The target was the OmpA-like domain-containing protein from Leptospira.

Target sequence: MIFENPYQKTEKQTDVTSFTIYFAKKSNLIPKPDLVRLQTVADFLNRNRNYEIHIDAHAVEGKNNEENIMISEKRSLEVERFLLIHFVEPNQIRRLFYGNTKSPNQTKEHEALNRRVEIQLHPMN

Starting minibinder: MSERVLRHFLAYLDAFRRSRGRPPPVSPEVARRLLERVEALLDRLAGEDPARIWEAIDREIGRAFDALD

Computed backbone of the complex, before any changes:
Amino acid sequence: MIFENPYQKTEKQTDVTSFTIYFAKKSNLIPKPDLVRLQTVADFLNRNRNYEIHIDAHAVEGKNNEENIMISEKRSLEVERFLLIHFVEPNQIRRLFYGNTKSPNQTKEHEALNRRVEIQLHPMN
Amino acid sequence: MSERVLRHFLAYLDAFRRSRGRPPPVSPEVARRLLERVEALLDRLAGEDPARIWEAIDREIGRAFDALD
């Protein structure tokens, strides 16, 4: 009864419940290791219809705010279409993009850390 | 092919076109033909790593839309 599954590795071992995808400058190409993680996420969402994925995309390397919004949107769309081709239901996907408005440290040294999509899994209620 | 599979593929195609800056007009008939091509590709790539499969699907769909212009 109080025995929880001590081998519930999907939820704990790989940070599947949250992780960050980092992108090259002005790119929306998802790195290969993150495609593997996203496939694991998609499998989880298919087994758990009461969970949703939050996709929060960012870009700081554009010429202006409008370009940052466009780059962040494209990053969010790449993640979304990967999930859709792996049969995640559209109602399980919360996709948002912020340009540079949610990246508090925008120094050049931190640019690579801000070229990102944040992934979180949440129960829907 | 189930209605659910086609519905998901239509949503995928819409996201693909939006990410490429193209308007999203896809009829179910066009989507079905593209899905058949994607399914054939998946059969040929069975067992490959996910990144290679993803890139192949992306290239196949991109070529199909370029040909519609």

All structures and outcomes below were computed rather than measured, so they are likely but unverified predictions.

## Mutant 1: V5A + Y12L + P50I

In the binder's first helix, Val5 touched target Phe87, and Tyr12 lay against target Arg81 and Ile85, hydrogen-bonding to the arginine. Pro50, in the third helix, grazed target Gln39. The mutant ranked far worse than the starting design, and the model could not place it reliably. Leucine cannot make tyrosine's hydrogen bond, though any of the swaps might have been responsible.

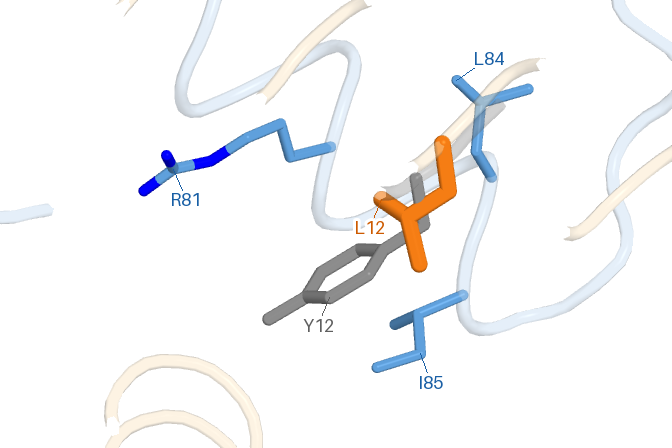
Y12L beside target Arg81, Leu84 and Ile85, with the old side chain gray, the new one orange and target residues blue. These views use one predicted model apiece and draw its polar contacts as dashes; a bond that most other predictions lack is treated as absent in the text.

## Mutant 2: A11Y

Ala11, in the binder's first helix, rested on target Leu84. Predicted binding was essentially unchanged, so the starting design remained the current lead. Tyrosine also reached target Pro90, but binder Arg7 lost its salt bridge to target Glu89. Gains and losses may have cancelled.

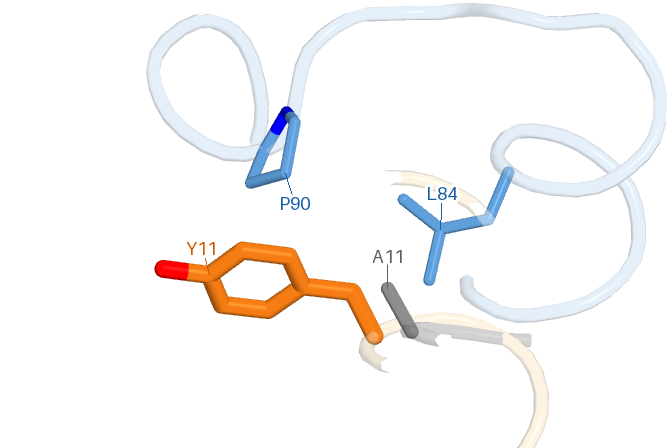
A11Y with target Leu84 and Pro90.

## Mutant 3: W54V

Trp54, in the binder's third helix, lay against target Leu35, Arg81, Phe82 and Ile85. With valine there, the design ranked better and became the current lead. Val54 touched target Ile85 and His86, and the binder shifted, bringing its His8 onto target Leu84 and its Arg18 into a salt bridge with target Glu73. The benefit probably came from this repositioning.

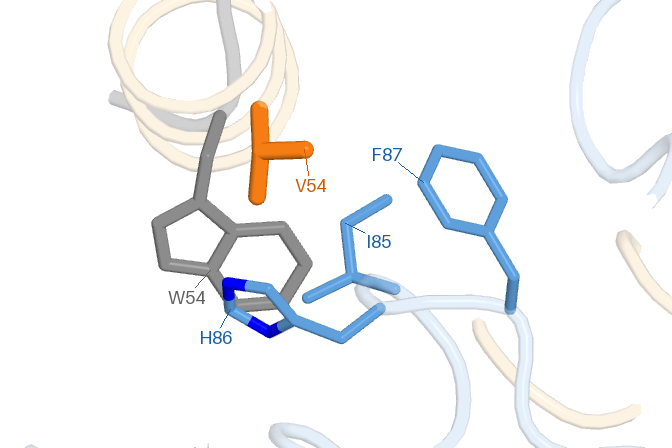
W54V with target Ile85, His86 and Phe87, the old binder overlaid on the new pose.

## Mutant 4: V30T + R37E + V54W

Binder Val30 and Arg37, in the second helix, had no lasting target contact, while Val54 touched target Ile85 and His86. Predicted binding was greatly reduced. Tryptophan regained its former partners, but the binder moved and lost the Leu84 and Glu73 contacts it had gained in mutant 3. The second-helix swaps still made no steady contact, and their share of the loss was unclear.

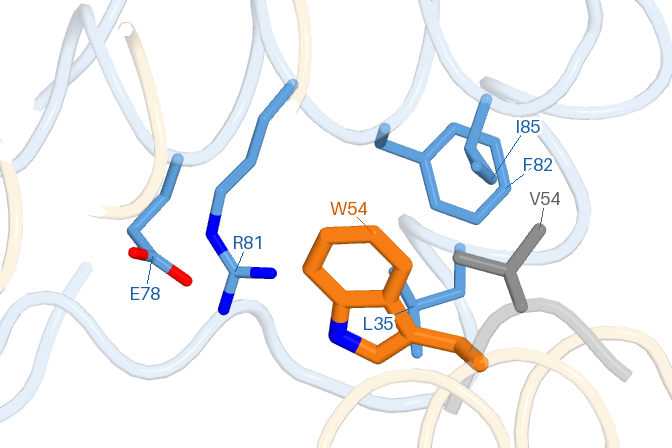
V54W with target Leu35, Arg81, Phe82 and Ile85, the old binder overlaid on the new pose.

## Mutant 5: A15N + F16Y + R18V

Along the binder's first helix, Ala15 and Phe16 touched target Arg81. Arg18 paired with target Glu73, lay on Leu77 and sat near the like-charged Arg95. This combination ranked far below the current lead and had no dependable pose. Valine could not keep the salt bridge, and the larger, more polar neighbors may have crowded Arg81.

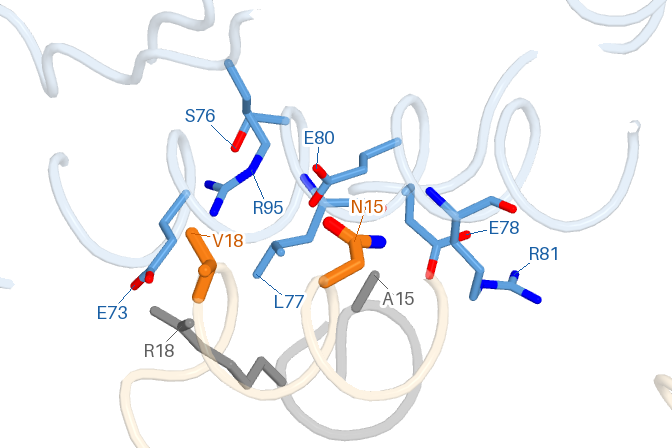
A15N and R18V overlaid on the earlier pose, near target Glu73, Leu77, Arg81 and Arg95.

## Mutant 6: F16Y + S19K + L42Q

Binder Phe16 contacted target Arg81, and Ser19 touched target Leu77 and hydrogen-bonded to Glu78. Leu42, in the second helix, met target Ile2. The mutant was predicted to bind far worse, and its placement was uncertain. Lysine near target Arg81 or the loss of a hydrophobic leucine could explain this. F16Y also appeared in mutant 5 but was never tested alone.

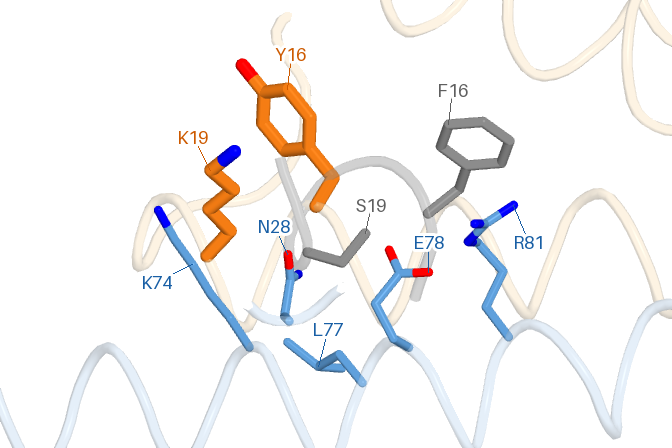
S19K and F16Y overlaid on the earlier pose, near target Leu77, Glu78 and Arg81.

## Mutant 7: V38L

Val38, in the binder's second helix, touched target Ile2. The swap ranked far worse, leaving no trustworthy pose. The contacts did not explain why so modest a change cost so much.

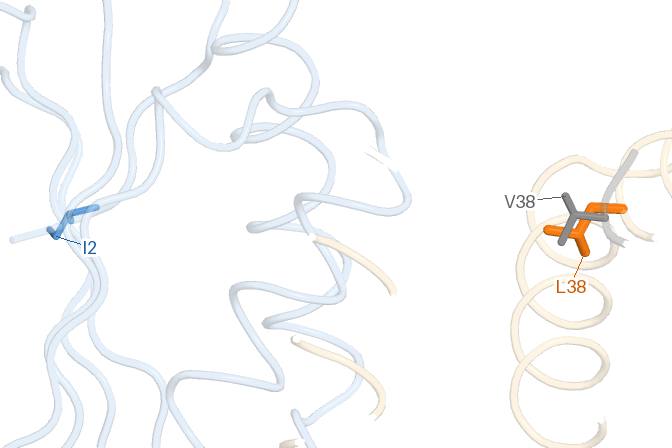
V38L with target Ile2.

## Mutant 8: I57E

Ile57, in the binder's third helix, leaned on target Ile85. Predicted binding was reduced. Glutamate kept that contact and formed a salt bridge with target Arg81, but binder His8 lost its hold on target Val88 and Glu89. The new ion pair apparently did not repay those losses and the cost of a charge beside hydrophobic Ile85.

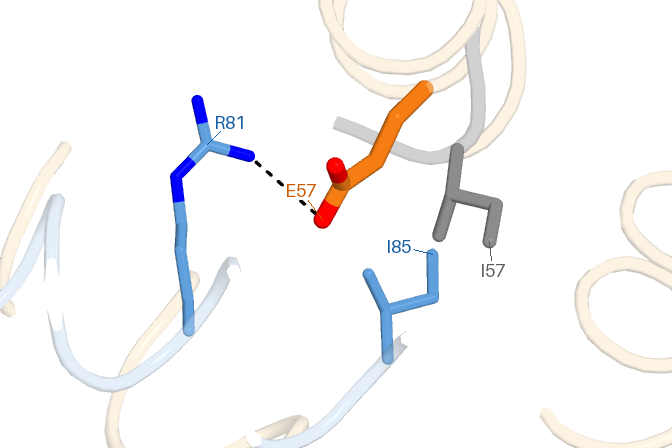
I57E with target Arg81 and Ile85, the old binder overlaid on the new pose.

## Mutant 9: F9N

Phe9, in the binder's first helix, sat against target Phe3. With asparagine the design ranked much worse and could not be positioned with confidence. A small polar amide was probably a poor substitute for a ring covering hydrophobic surface.

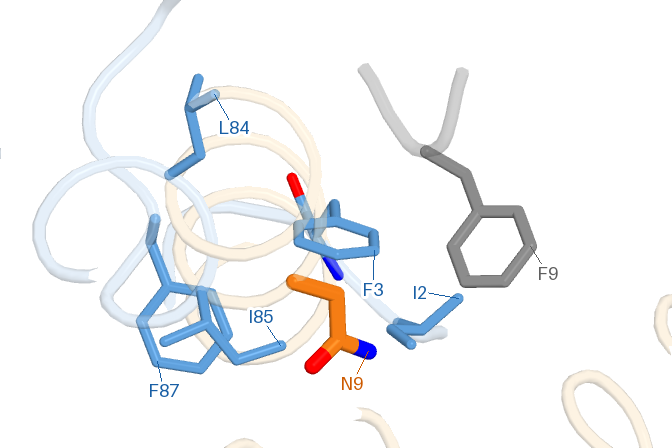
F9N overlaid on the earlier pose, near target Phe3, Leu84, Ile85 and Phe87.

## Mutant 10: A11V

Binder Ala11 still rested on target Leu84. The valine version was predicted to bind worse, although it touched both Leu84 and Pro90 of the target. The larger tyrosine had been tolerated in the starting design, so valine's branching near the backbone, which suits helices poorly, was a likelier cause than size.

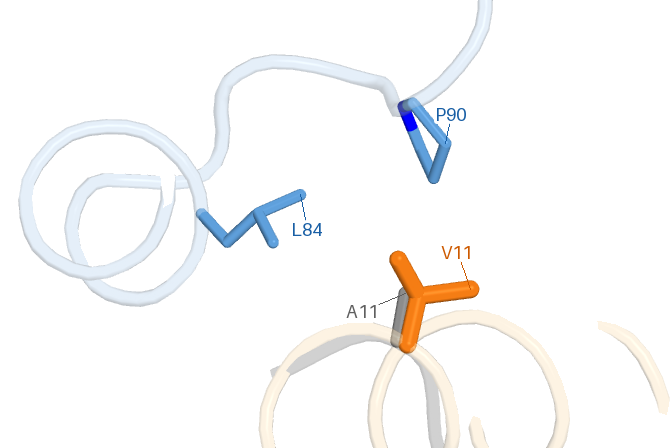
A11V with target Leu84 and Pro90.

## Mutant 11: F16S + P50I

Binder Phe16 lay against target Arg81, while Pro50 had no persistent target contact. Predicted binding improved, and this mutant became the current lead. Ser16 still touched Arg81, and Ile50 brushed target Phe87. Serine may have given the arginine room, or replacing proline may have altered the third helix; neither swap was isolated.

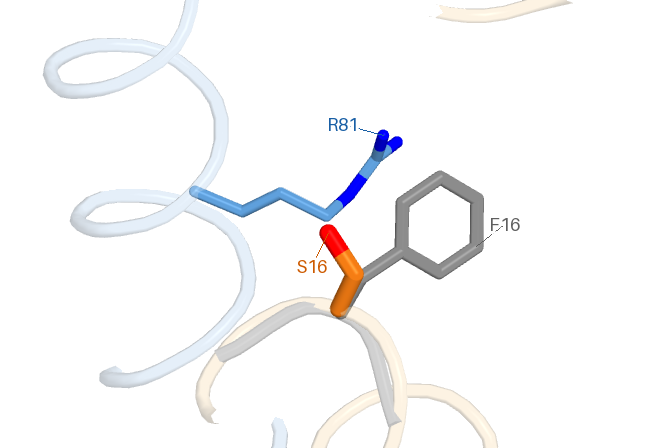
F16S with target Arg81.

## Mutant 12: S19D

Binder Ser19 touched target Leu77 and hydrogen-bonded to Glu78, while its backbone bonded to target Asn28. The mutant ranked far worse, with no reliable placement. Aspartate would have put a negative charge beside Glu78 and hydrophobic Leu77, which probably suited neither.

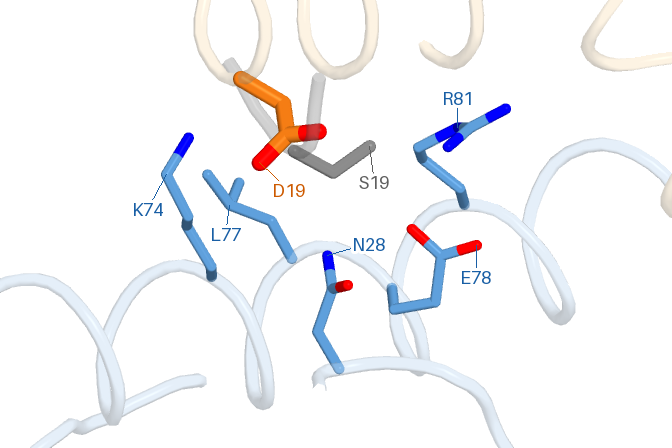
S19D overlaid near target Asn28, Leu77, Glu78 and Arg81.

## Mutant 13: S16K

Ser16, in the binder's first helix, contacted target Arg81. Lysine there sharply reduced predicted binding. It still touched Arg81 but brought a positive charge close to it, and the binder shifted. Repulsion was the likely cause.

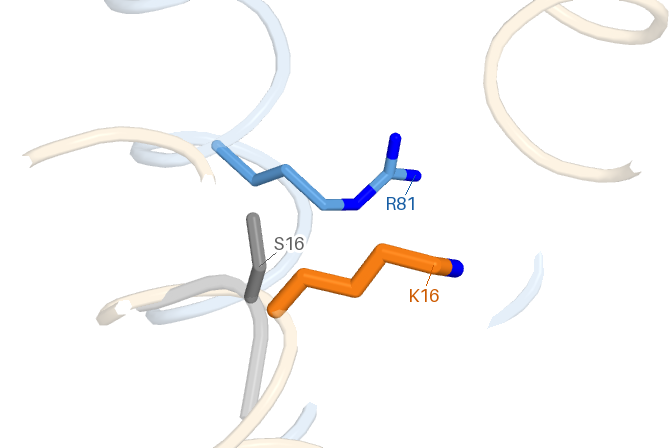
S16K with target Arg81.

## Mutant 14: V54W

Binder Val54 touched target Ile85, His86 and Phe87. This time tryptophan ranked better, giving a new current lead. The binder moved, and Trp54 lay against target Leu35, Arg81 and Phe82 and hydrogen-bonded to Glu78. Binder Arg7 regained its salt bridge with target Glu89. Given mutants 3 and 4, the large ring's value seemed to depend on the rest of the binder, which now carried Ser16 and Ile50.

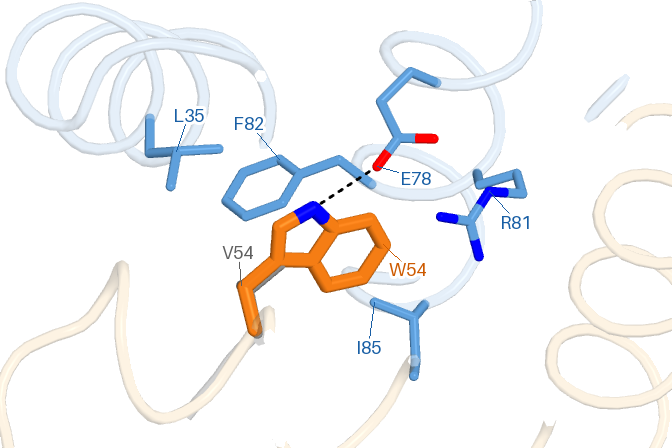
V54W with target Leu35, Glu78, Arg81 and Phe82, the old binder overlaid on the new pose.

## Mutant 15: R4L + S19I + E55I

Binder Arg4 lay on target Phe87 and hydrogen-bonded to its backbone, Ser19 touched target Leu77, and Glu55 just reached target Leu29. The mutant was predicted to bind better and took over as the current lead. Leu4 stayed on Phe87, Ile19 spanned Leu77 and Arg81, and Ile55 settled against Leu29. Each swap gave a hydrophobic target residue a nonpolar partner, a plausible benefit that could not be assigned to any one of them.

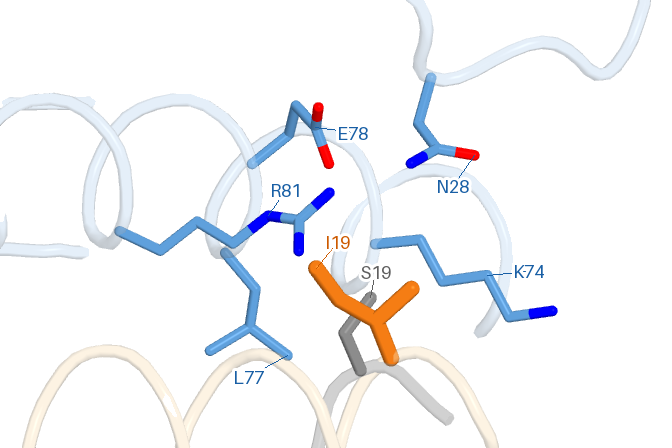
S19I with target Leu77, Glu78 and Arg81.

## Mutant 16: V5I + Y12M

Binder Val5 contacted target Phe87, and Tyr12 lay across target Arg81 and Ile85. The pair ranked far below the current lead. In a shifted pose, Ile5 had no steady contact, Met12 touched target Leu84 instead, and binder Ser16 lost a hydrogen bond to Arg81. Tyrosine's ring may have anchored the helix, but here, as in mutant 1, position 5 changed too.

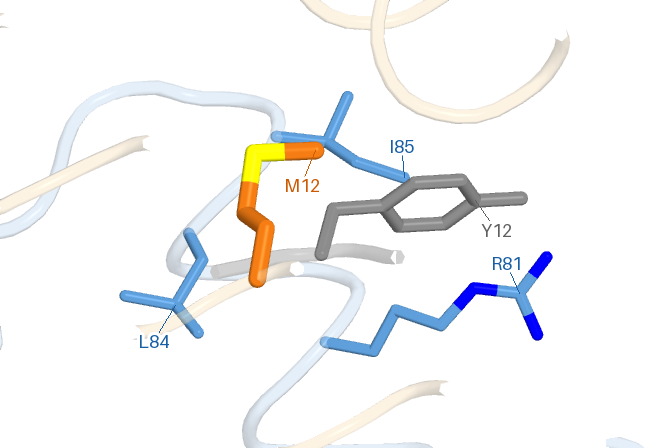
Y12M with target Arg81, Leu84 and Ile85.

## Mutant 17: R7Y + I55F + D58N

Binder Arg7 and Asp58 formed salt bridges with target Glu89 and Arg81, respectively, and Ile55 touched target Leu29. Predicted binding was much reduced, and no convincing pose emerged. Removing both ion pairs was a likely cause, though the bulkier Phe55 may have contributed.

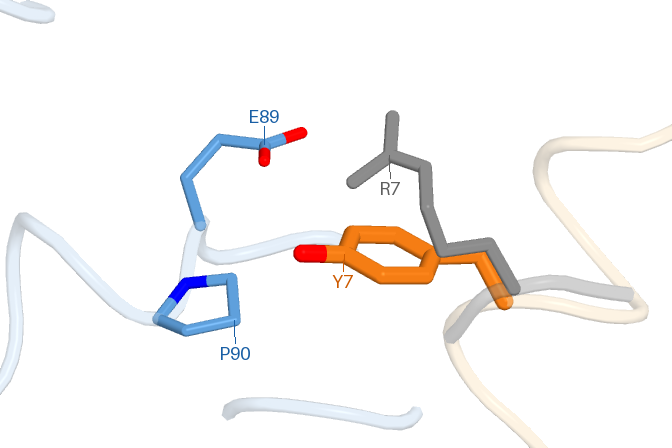
R7Y overlaid on the earlier pose, near target Glu89 and Pro90.

## Mutant 18: I61D

Ile61, in the binder's third helix, made only glancing contact with target Arg81. Aspartate ranked far worse and left the pose unresolved. So slight a contact did not explain the result; the isoleucine may have supported the binder's own fold.

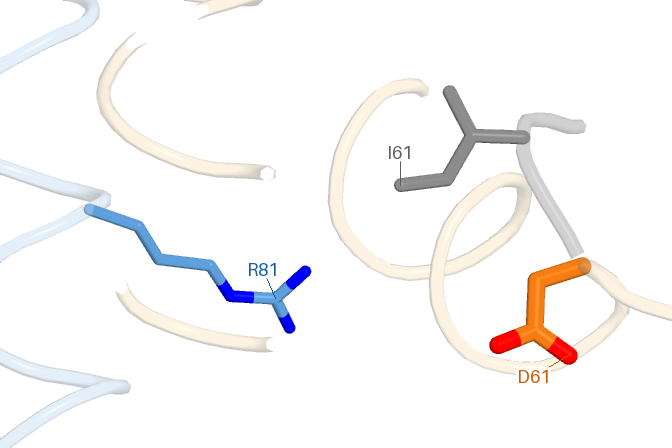
I61D overlaid on the earlier pose, near target Arg81.

## The best design and what the target wants

Mutant 15 was the best design overall, ranking far better than the start with a confidently predicted interface. It carried R4L + F16S + S19I + P50I + E55I, with Trp54 restored.

Final sequence: MSELVLRHFLAYLDASRRIRGRPPPVSPEVARRLLERVEALLDRLAGEDIARIWIAIDREIGRAFDALD

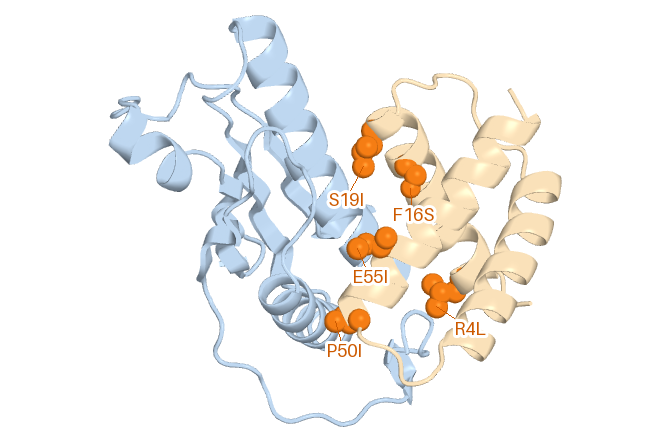
The final complex, with the target pale blue, the binder pale orange and side chains that differ from the start as orange spheres.

The predictions favored broad nonpolar coverage of the target. Binder Tyr12 and Trp54 lay over the target helix bearing Arg81 and Ile85, and Ile19 covered its Leu77. Binder Leu4 and Val5 met target Phe87, while Phe9, Val38 and Leu42 gathered around target Phe3. Binder Ile50 and Ile55 reached target Leu35 and Leu29, respectively. Tryptophan at 54 was favored only once Ser16 and Ile50 were present.

The favored polar contacts were binder His8 to the target's Phe87–Glu89 loop, a small, neutral Ser16 to target Arg81, and salt bridges from binder Arg7, Arg18 and Asp58 to target Glu89, Glu73 and Arg81, respectively.

Single swaps in the binder argued against lysine at 16, acidic residues at 19, 57 or 61, asparagine at 9, valine at 11 and leucine at 38. Even beside target Arg81, an added negative charge did not improve predicted binding when it replaced a hydrophobic side chain.